The surface that this nanobody covers on its target, a DUF427 domain-containing protein from Actinomycetes, is built from strands and their neighbouring loops. It is rich in tyrosine, with a tryptophan, several prolines and a scattering of acidic and basic side chains.

Target sequence: MSTPDRPHLVPGPDHPIDIEPSSTRVVVTSGDATIADTTHALRLQESTYPPVYYLPPDAVNWEVLQRTDTRTYCPYKGEASYYSVHTPEGTIEDAVWTYEDPYPAVSQIARHLAFYPDRVDITAQ

Starting nanobody: QLQLVESGGGLVQAGGSMRLSCAASRNIGHLIMGWHRQAPGKQRELVAKIFDTSTDSADSVKGRFTISRDNTKNTVYLQMNSLKVEDTAVYYCAALDYGPDREYWGQGTQVTVSS

Folding the sequences together gives this model.
């Protein structure tokens, strides 16, 4: 379903993207539920934006995630897929994104999961 | 999924002041918020942006325009002082969800500065 008119841009001095492994413990929770807990996150720094932690798929509780039909497109990273988080209190819609097949410049984050900090609780220590 | 609605535009005399508001349909605390403008026949340009407490504004409006926000009301403001005829434009509220690089735009509000 992707179209041929989607621009593909390469990061550079005008729009840098830096990805570094991080040993910081990143824990993602919603209420009492632990969604993810890892010391193997990737820290992505893009342009002048705040950094985003991308968590490896083996650190995530897939039983509470449900893939949705939401897609977004970044010309630097590619198409993002989304997951909702199911909790006993209800569903948190599209709280998680991932790049399943990102562009080469950011291939390191492939299939890693990133979380919205206003929808779930993220701690990094 | 995020709706942005601008208000507060209209007609104002040169040298006057005006405050624009942008109401968001949900929490904006993690977003980069901004005001853009487009004058007739010109390209849309960034006027001011805010993330957390950090702000930046275009050179053409520095010292005259101030962006601010109230996260408890999900609202962003643009205080415009010392208005000039050159400030006449449609002003758009924008939000950037920088993680997935997703942009949201309001429909705009007209500001007309008469001499």
């Amino acid at each position: 379903m992707s179209t041929p008119d989607r621009p593909h841009l390469v990061p550079g001095p005008d729009h840098p993207i830096d990805i570094e492994p991080s040993s910081t413990r990143v824990v993602v929770t919603s209420g009492d539920a632990t969604i993810a807990d890892t010391t193997h996150a990737l820290r992505l720094q893009e342009s002048t934006y705040p950094p985003v932690y991308y968590l490896p798929p083996d650190a995530v509780n897939w039983e509470v995630l449900q893939r949705t039909d939401t897609r977004t497109y970044c010309p630097y990273k590619g198409e993002a897929s989304y997951y909702s988080v199911h909790t006993p209190e209800g569903t948190i819609e599209d709280a998680v994104w991932t790049y399943e097949d990102p562009y080469p410049a950011v291939s390191q984050i492939a299939r890693h999961l990133a979380f919205y900090p206003d929808r779930v609780d993220i701690t990094a220590q | 999924q995020l709706q942005l609605v601008e208000s507060g535009g209209g007609l104002v005399q040169a040298g006057g002041s005006m405050r624009l508001s942008c109401a968001a349909s949900r929490n904006i605390g993690h977003l980069i918020m901004g005001w853009h403008r487009q004058a007739p026949g010109k390209q849309r340009e960034l006027v001011a942006k805010i993330f957390d407490t950090s702000t930046d504004s275009a050179d053409s409006v520095k010292g005259r325009f101030t962006i601010s926000r109230d996260n408890t009301k999900n609202t962003v403001y643009l205080q415009m002082n010392s208005l000039k005829v050159e400030d006449t434009a449609v002003y758009y509220c924008a939000a950037l969800d920088y993680g997935p690089d997703r942009e949201y735009w309001g429909q705009g509000t007209q500001v007309t500065v008469s001499s």

Nothing here is measured in a lab: structures and outcomes alike are computed predictions. Residues are numbered sequentially along each chain, not by an antibody scheme.

At the start, the binder's CDR1 loop meets target Y49 and D118, and its CDR2 rests on target P50. CDR3 covers a wider area that includes target Y49, V52, T72, C74, W97 and Y116. Each step makes one swap in the best design so far and is compared with that design.

## Step 1: H30Y

Problem: Binder H30, in CDR1, packs against target D118 and hydrogen bonds to it. What does H30Y do?

Solution: The variant is predicted to bind more tightly, and Y30 is carried forward. The hydrogen bond goes, but the tyrosine lies along target Y116, P117 and D118. Broader packing by the larger ring probably outweighs the lost bond.

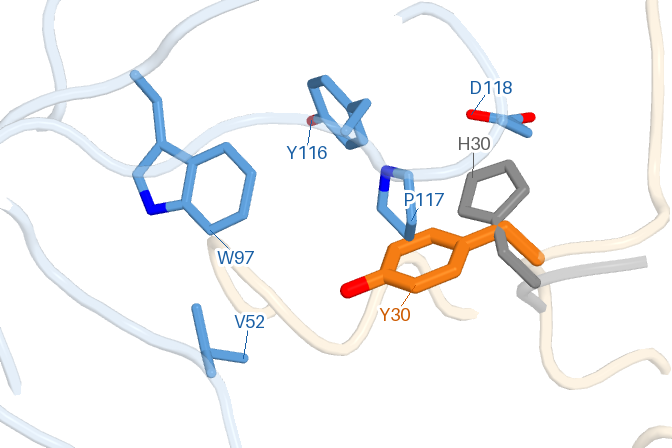
H30Y, with the old side chain in gray, the new one in orange, and target residues including Y116, P117 and D118 in blue. Here and below, any dashes link polar atoms that lie close in one sampled model; a bond that most other predictions lack is treated as absent in the text.

## Step 2: D97F

Problem: In CDR3, binder D97 touches target Y116 and forms a hydrogen bond with it. How does D97F fare?

Solution: Predicted binding is far weaker, so D97 stays. Phenylalanine cannot make the aspartate's hydrogen bond and needs more room. Either could matter in this design, but the variant cannot be placed reliably on the target, so its contacts are unknown.

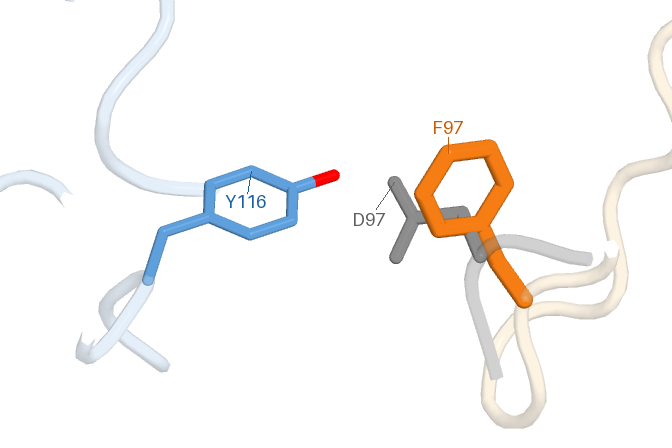
D97F beside target Y116, with the variant laid onto the earlier design's pose.

## Step 3: D101V

Problem: Binder D101, in CDR3, rests on target C74, close to the like charge of target E46. What follows from D101V?

Solution: This design is predicted to bind more weakly and is set aside. Valine removes a possible repulsion, yet no dependable complex emerges. The aspartate may help shape the loop or suit its polar surroundings, though the contacts do not explain the loss.

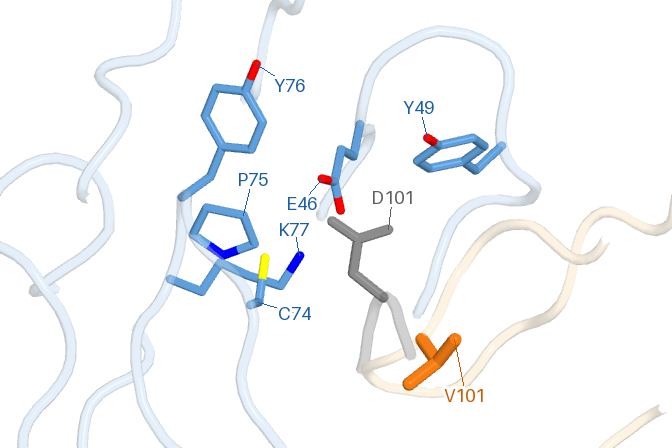
D101V near target E46, C74, P75 and K77.

## Step 4: G99I

Problem: Binder G99, in the middle of CDR3, only grazes target Y54, K77, W97 and Y99. What happens when G99I adds a side chain?

Solution: Predicted binding becomes much weaker, and the glycine is kept. The variant's position on the target is uncertain. Light contact need not mean spare room: a branched isoleucine may crowd the site or prevent a backbone turn that glycine makes easily.

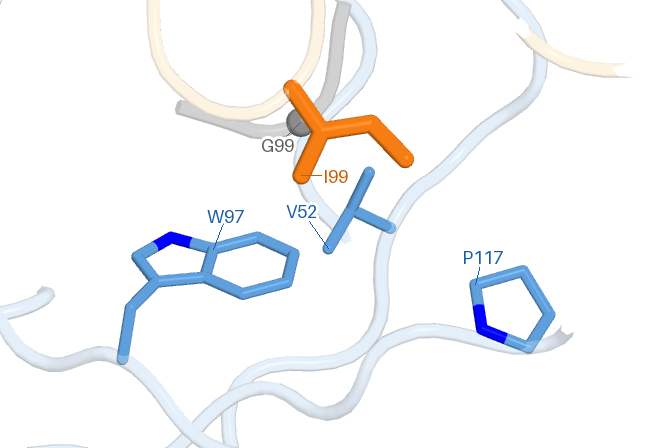
G99I with target V52, W97 and P117.

## Step 5: Y98R

Problem: Binder Y98, also in CDR3, lies against target Y49, P50 and V52. How does Y98R compare?

Solution: It is predicted to bind far more weakly, so Y98 remains. No clear binding arrangement is found for the arginine variant. A flat ring suits this largely nonpolar patch, and a flexible, charged chain is probably a poor substitute.

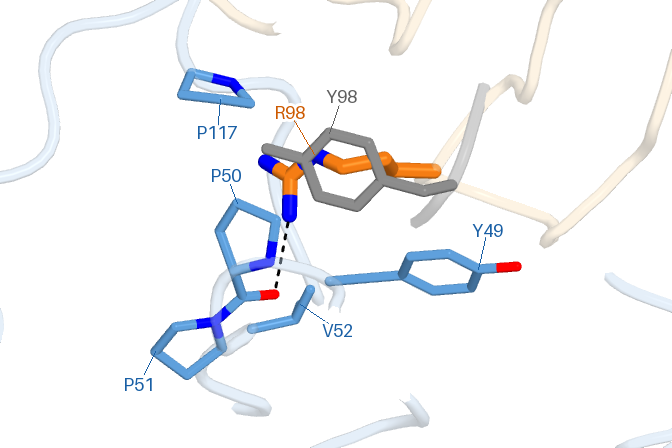
Y98R beside target Y49, P50 and V52.

## Step 6: Y30W

Problem: Binder Y30 covers the target loop from Y116 to D118. What is the effect of enlarging its ring with Y30W?

Solution: Predicted binding is about the same, and the best design so far keeps Y30. Tryptophan still meets target Y116 and P117 but no longer packs against D118. The site appears to accept either large aromatic side chain, with no benefit from the extra size.

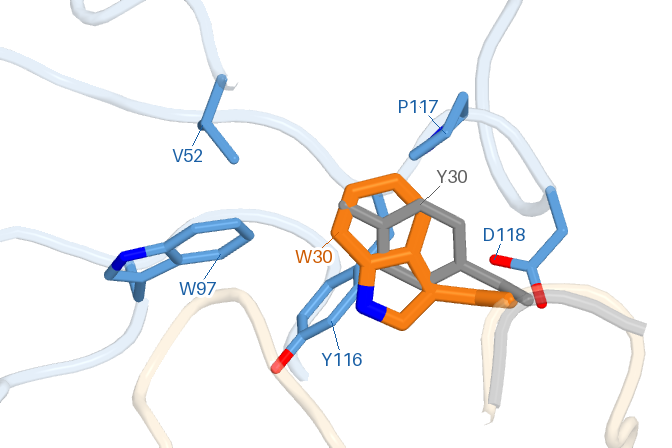
Y30W alongside target Y116, P117 and D118.

## Step 7: Y30F

Problem: Y30F removes only the hydroxyl from the same binder tyrosine. Does that matter?

Solution: The swap gives weaker predicted binding, and Y30 stays. The modelled complex is too uncertain to show whether packing on target Y116, P117 and D118 survives. Tyrosine and tryptophan both pair a large ring with a polar group, whereas histidine is smaller and phenylalanine is nonpolar. That pairing may be what counts, although neither Y30 nor W30 shows a hydrogen bond to the target.

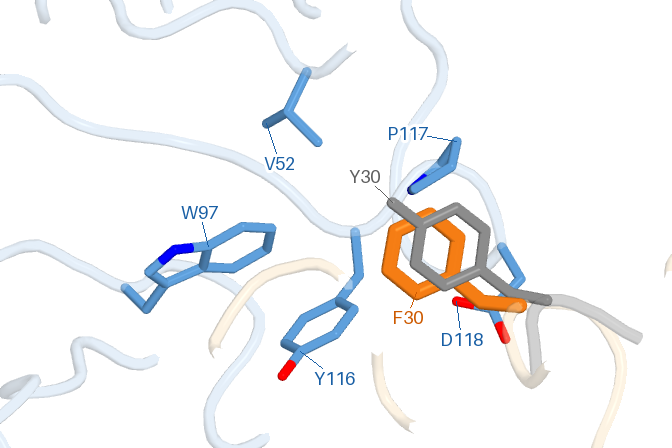
Y30F near target Y116, P117 and D118.

## Step 8: L96W

Problem: Binder L96, early in CDR3, leans on target Y49. What does L96W bring?

Solution: Much weaker binding is predicted, so the leucine is retained. Tryptophan could in principle stack with a tyrosine, but this variant has no trustworthy placement. Its bulk may be hard to fit between target Y49 and the binder's own loops.

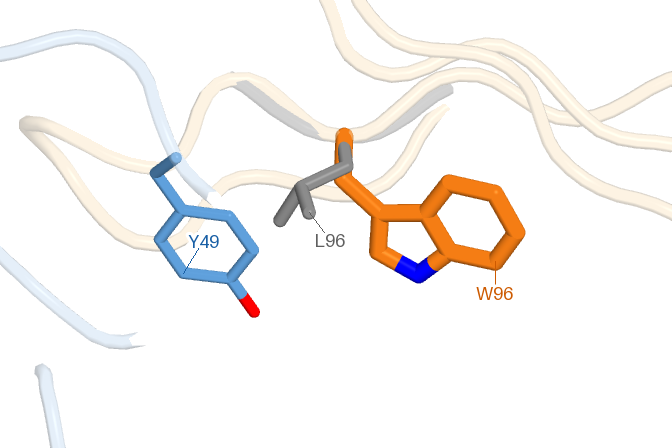
L96W next to target Y49.

## Step 9: L31Y

Problem: Binder L31, in CDR1, makes no consistent contact with the target. How does L31Y turn out?

Solution: The variant is predicted to bind more tightly and becomes the best design so far. The new tyrosine just brushes target R119, too little to explain the gain. It may influence how CDR1 sits, or suit the polar edge of the site better than leucine does.

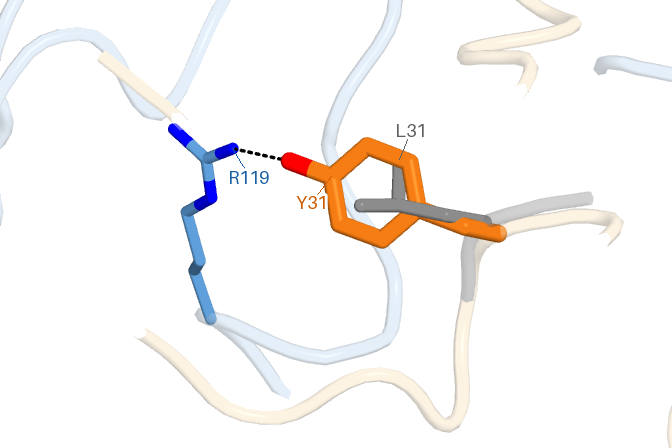
L31Y near target R119.

## Step 10: D97F

Problem: With Y31 in place, binder D97 still packs against target Y116 and hydrogen bonds to it. What does D97F do in this design?

Solution: Predicted binding is stronger, and F97 is carried forward. The phenylalanine gives up the hydrogen bond and nestles against target W97, Y116 and P117, whose rings suit a nonpolar aromatic partner.

The binder also shifts on the target. Binder Y31 gains a hydrogen bond to target D118, the backbone of binder G99 gains one to target K77, and binder P100 reaches target Y82. Meanwhile binder Y30 leaves target Y116, binder L96 leaves target Y49, and binder D101 is no longer near the like charge of target E46.

In step 2 this same swap makes predicted binding far weaker, and the two backgrounds differ only by L31Y. Its effect therefore depends on position 31, perhaps because Y31 helps hold the shifted arrangement.

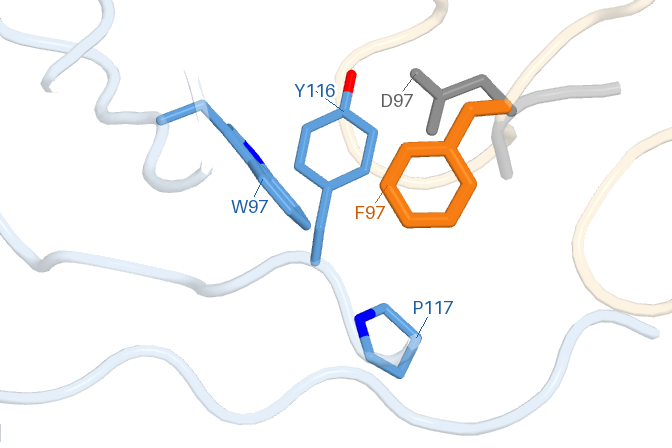
D97F with target W97, Y116 and P117.

## Step 11: Y98A

Problem: After the shift, binder Y98 sits on target Y49 and P50. What comes of trimming it with Y98A?

Solution: The trimmed design is predicted to bind far more weakly and is dropped. Its placement is unresolved, but a methyl group could hardly cover the surface that the ring does. Since alanine brings no charge, the result suggests that the ring's packing matters in itself.

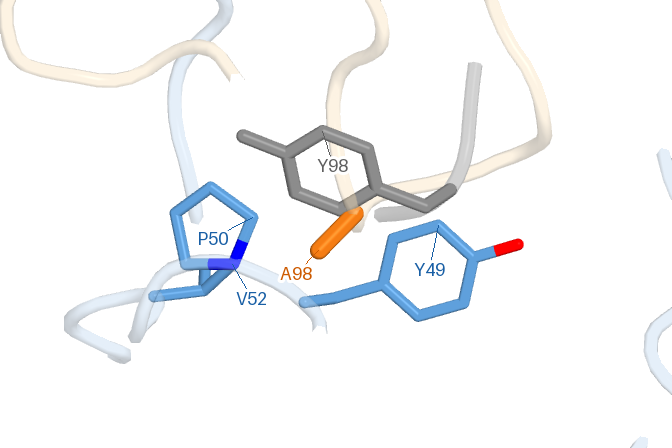
Y98A beside target Y49, P50 and V52.

## Step 12: D101S

Problem: Binder D101 still touches target C74. How does D101S, which puts a small polar residue there, perform?

Solution: Predicted binding is much weaker, so D101 is kept. The serine variant yields no reliable contacts to inspect. With both valine and serine falling short, the carboxylate itself may be important, but the contact with target C74 does not reveal why.

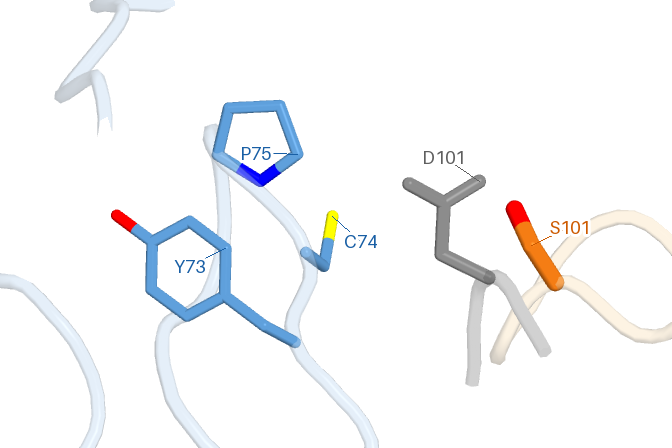
D101S by target Y73, C74 and P75.

## Step 13: G99A

Problem: The backbone of binder G99 now hydrogen bonds to target K77. What is the result of adding a methyl group with G99A?

Solution: Binding is predicted to be far weaker, and G99 stays. How the variant would sit is unclear. That so small an addition costs so much suggests very tight space, or a backbone shape that favors glycine.

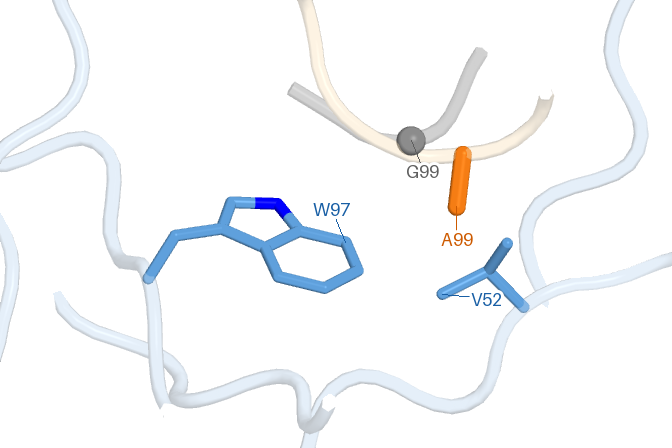
G99A with target V52 and W97.

## Step 14: F97M

Problem: Binder F97 packs among target W97, Y116 and P117. How does F97M, which keeps the position hydrophobic, compare?

Solution: The methionine variant is predicted to bind much more weakly, leaving F97 in place. It has no convincing fit to the target. Hydrophobicity alone seems insufficient, and a rigid, flat ring probably matches these neighbours better than a flexible chain.

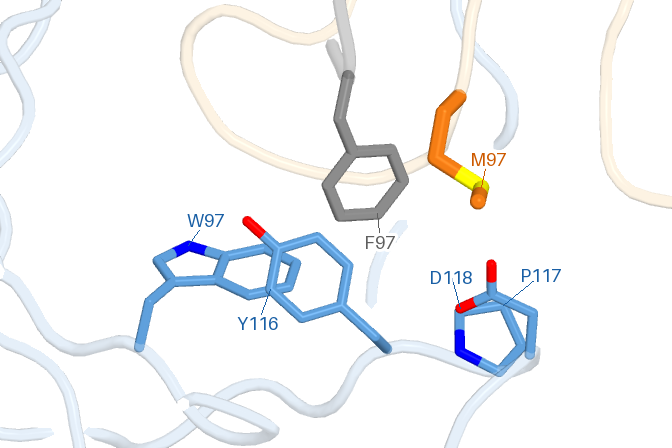
F97M near target W97, Y116, P117 and D118.

## Step 15: I32M

Problem: Binder I32, in CDR1, presses on target Y49. What happens with I32M, a side chain of similar size?

Solution: Predicted binding weakens sharply, and I32 is retained. The new contacts cannot be established. Isoleucine branches close to the backbone and may offer target Y49 a compact, firm surface that unbranched methionine cannot.

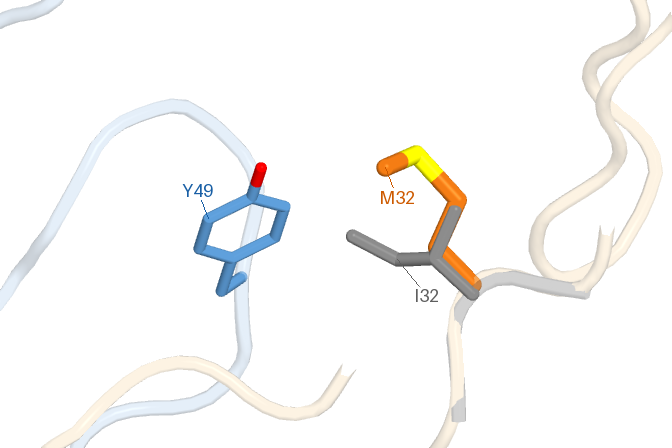
I32M beside target Y49, with the variant laid onto the earlier design's pose.

## Step 16: R102L

Problem: Binder R102, in CDR3, lies against target T72 and Y82 and forms a salt bridge with target D94, but is also near the positive target R119. What is the net effect of R102L?

Solution: The design is predicted to bind far more weakly, so R102 remains. Leucine removes the possible repulsion, but it is shorter and cannot form a salt bridge. Those losses probably dominate, though there is no dependable structure to confirm it.

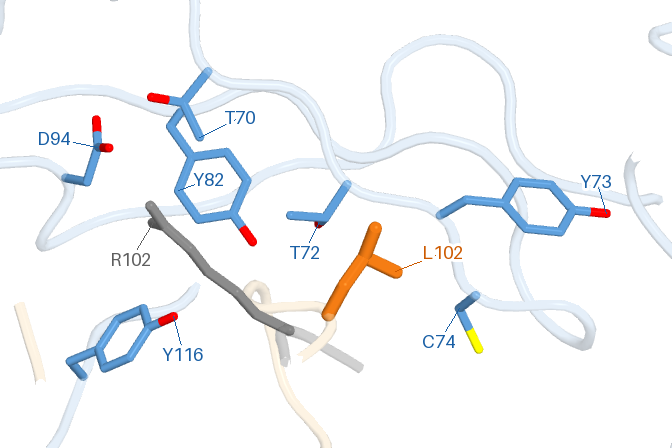
R102L overlaid on the earlier design's pose, near target T72, Y82 and D94.

## Step 17: Y98D

Problem: Y98D puts a short acid where the binder's ring meets target Y49 and P50. How does the design respond?

Solution: Predicted binding is far weaker, and Y98 stays. The aspartate forms a salt bridge with target K77 and still touches target Y49, but it loses target P50 and lies against the like-charged target E46.

The binder shifts as well. Its L2 and R26 come to rest on target D118, with R26 moving clear of target R119, and its Y30 trades target D118 for target I122. The backbone hydrogen bond from binder G99 to target K77 disappears. The new contacts apparently cannot repay the lost ring, the lost bond and the added repulsion.

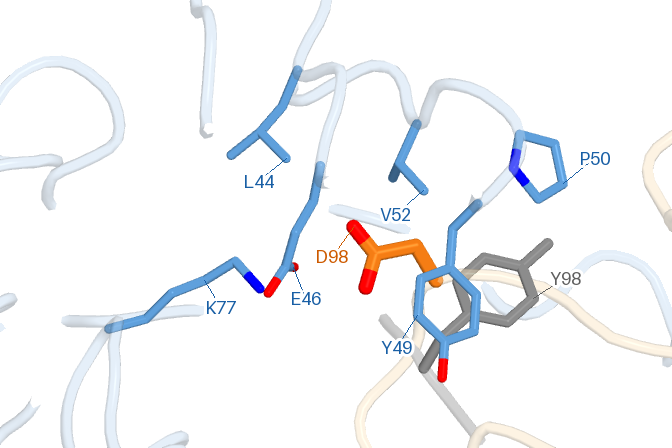
Y98D among target E46, Y49, P50 and K77.

## Step 18: G99I

Problem: The best design so far has gained Y31 and F97 since step 4. What does G99I do in this background?

Solution: Once again the variant is predicted to bind much more weakly, and glycine is kept. It cannot be positioned with confidence, so the fate of the backbone bond to target K77 is unknown. Isoleucine is also costly before that bond forms, which points to crowding or loop shape as the likelier cause.

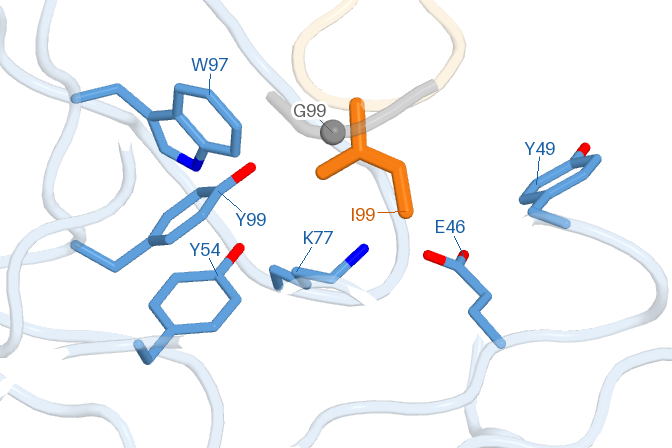
G99I with target Y54, K77, W97 and Y99.

## Step 19: P100W

Problem: Binder P100, in CDR3, packs against target Y82, W97 and Y116, while its backbone hydrogen bonds to target T72. How does P100W fare among these aromatic neighbours?

Solution: Far weaker binding is predicted, so P100 stays. The variant's binding arrangement is uncertain. Proline is compact, packs well on aromatic faces and restrains the backbone, whereas tryptophan probably overfills the space and loosens the loop.

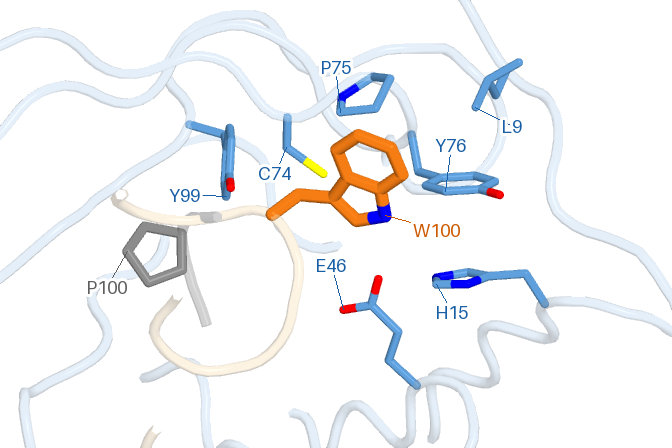
P100W laid onto the earlier design's pose, with target residues including E46, C74, P75 and Y76.

## What the target wants from a binder

The best design overall carries H30Y, L31Y and D97F, and it is predicted to bind far more tightly than the start, with a confidently modelled interface.

Final sequence: QLQLVESGGGLVQAGGSMRLSCAASRNIGYYIMGWHRQAPGKQRELVAKIFDTSTDSADSVKGRFTISRDNTKNTVYLQMNSLKVEDTAVYYCAALFYGPDREYWGQGTQVTVSS

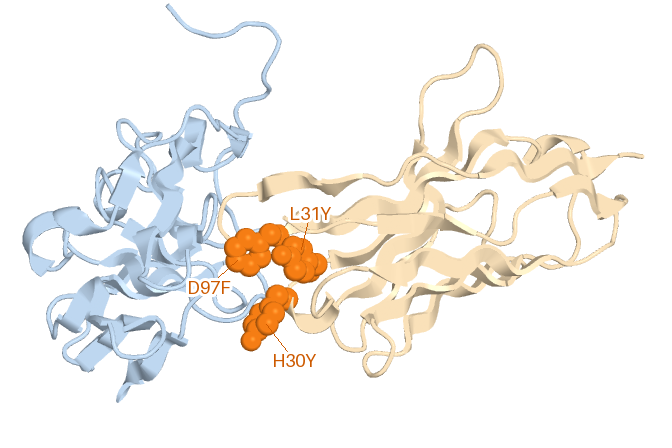
The whole final complex, with the target in pale blue, the binder in pale orange and the side chains changed by H30Y, L31Y and D97F as orange spheres.

The predictions favor an interface carried by binder positions 97 to 102. They prefer phenylalanine at 97 against target W97, Y116 and P117, provided binder Y31 is present, and tyrosine at 98 against target Y49 and P50. Glycine at 99 and proline at 100 supply backbone hydrogen bonds to target K77 and T72, respectively. Aspartate is favored at 101 for reasons that remain unclear, and arginine at 102 reaches target D94.

In CDR1, the predictions favor tyrosine at 30, with tryptophan comparable in the design where it is tried. They also favor tyrosine at 31, bonding to target D118, and isoleucine at 32, resting on target Y49. Binder Q1, F51 and Y104 contact the target too, but no swap tests them.

The changes to avoid, on these predictions, are a side chain at binder position 99, tryptophan at 96 or 100, loss of the ring at 98, methionine at 32 or 97, and the neutral replacements tried at 101 and 102. Positions 31 and 97 are best chosen together, since the computed benefit of F97 appears only alongside Y31.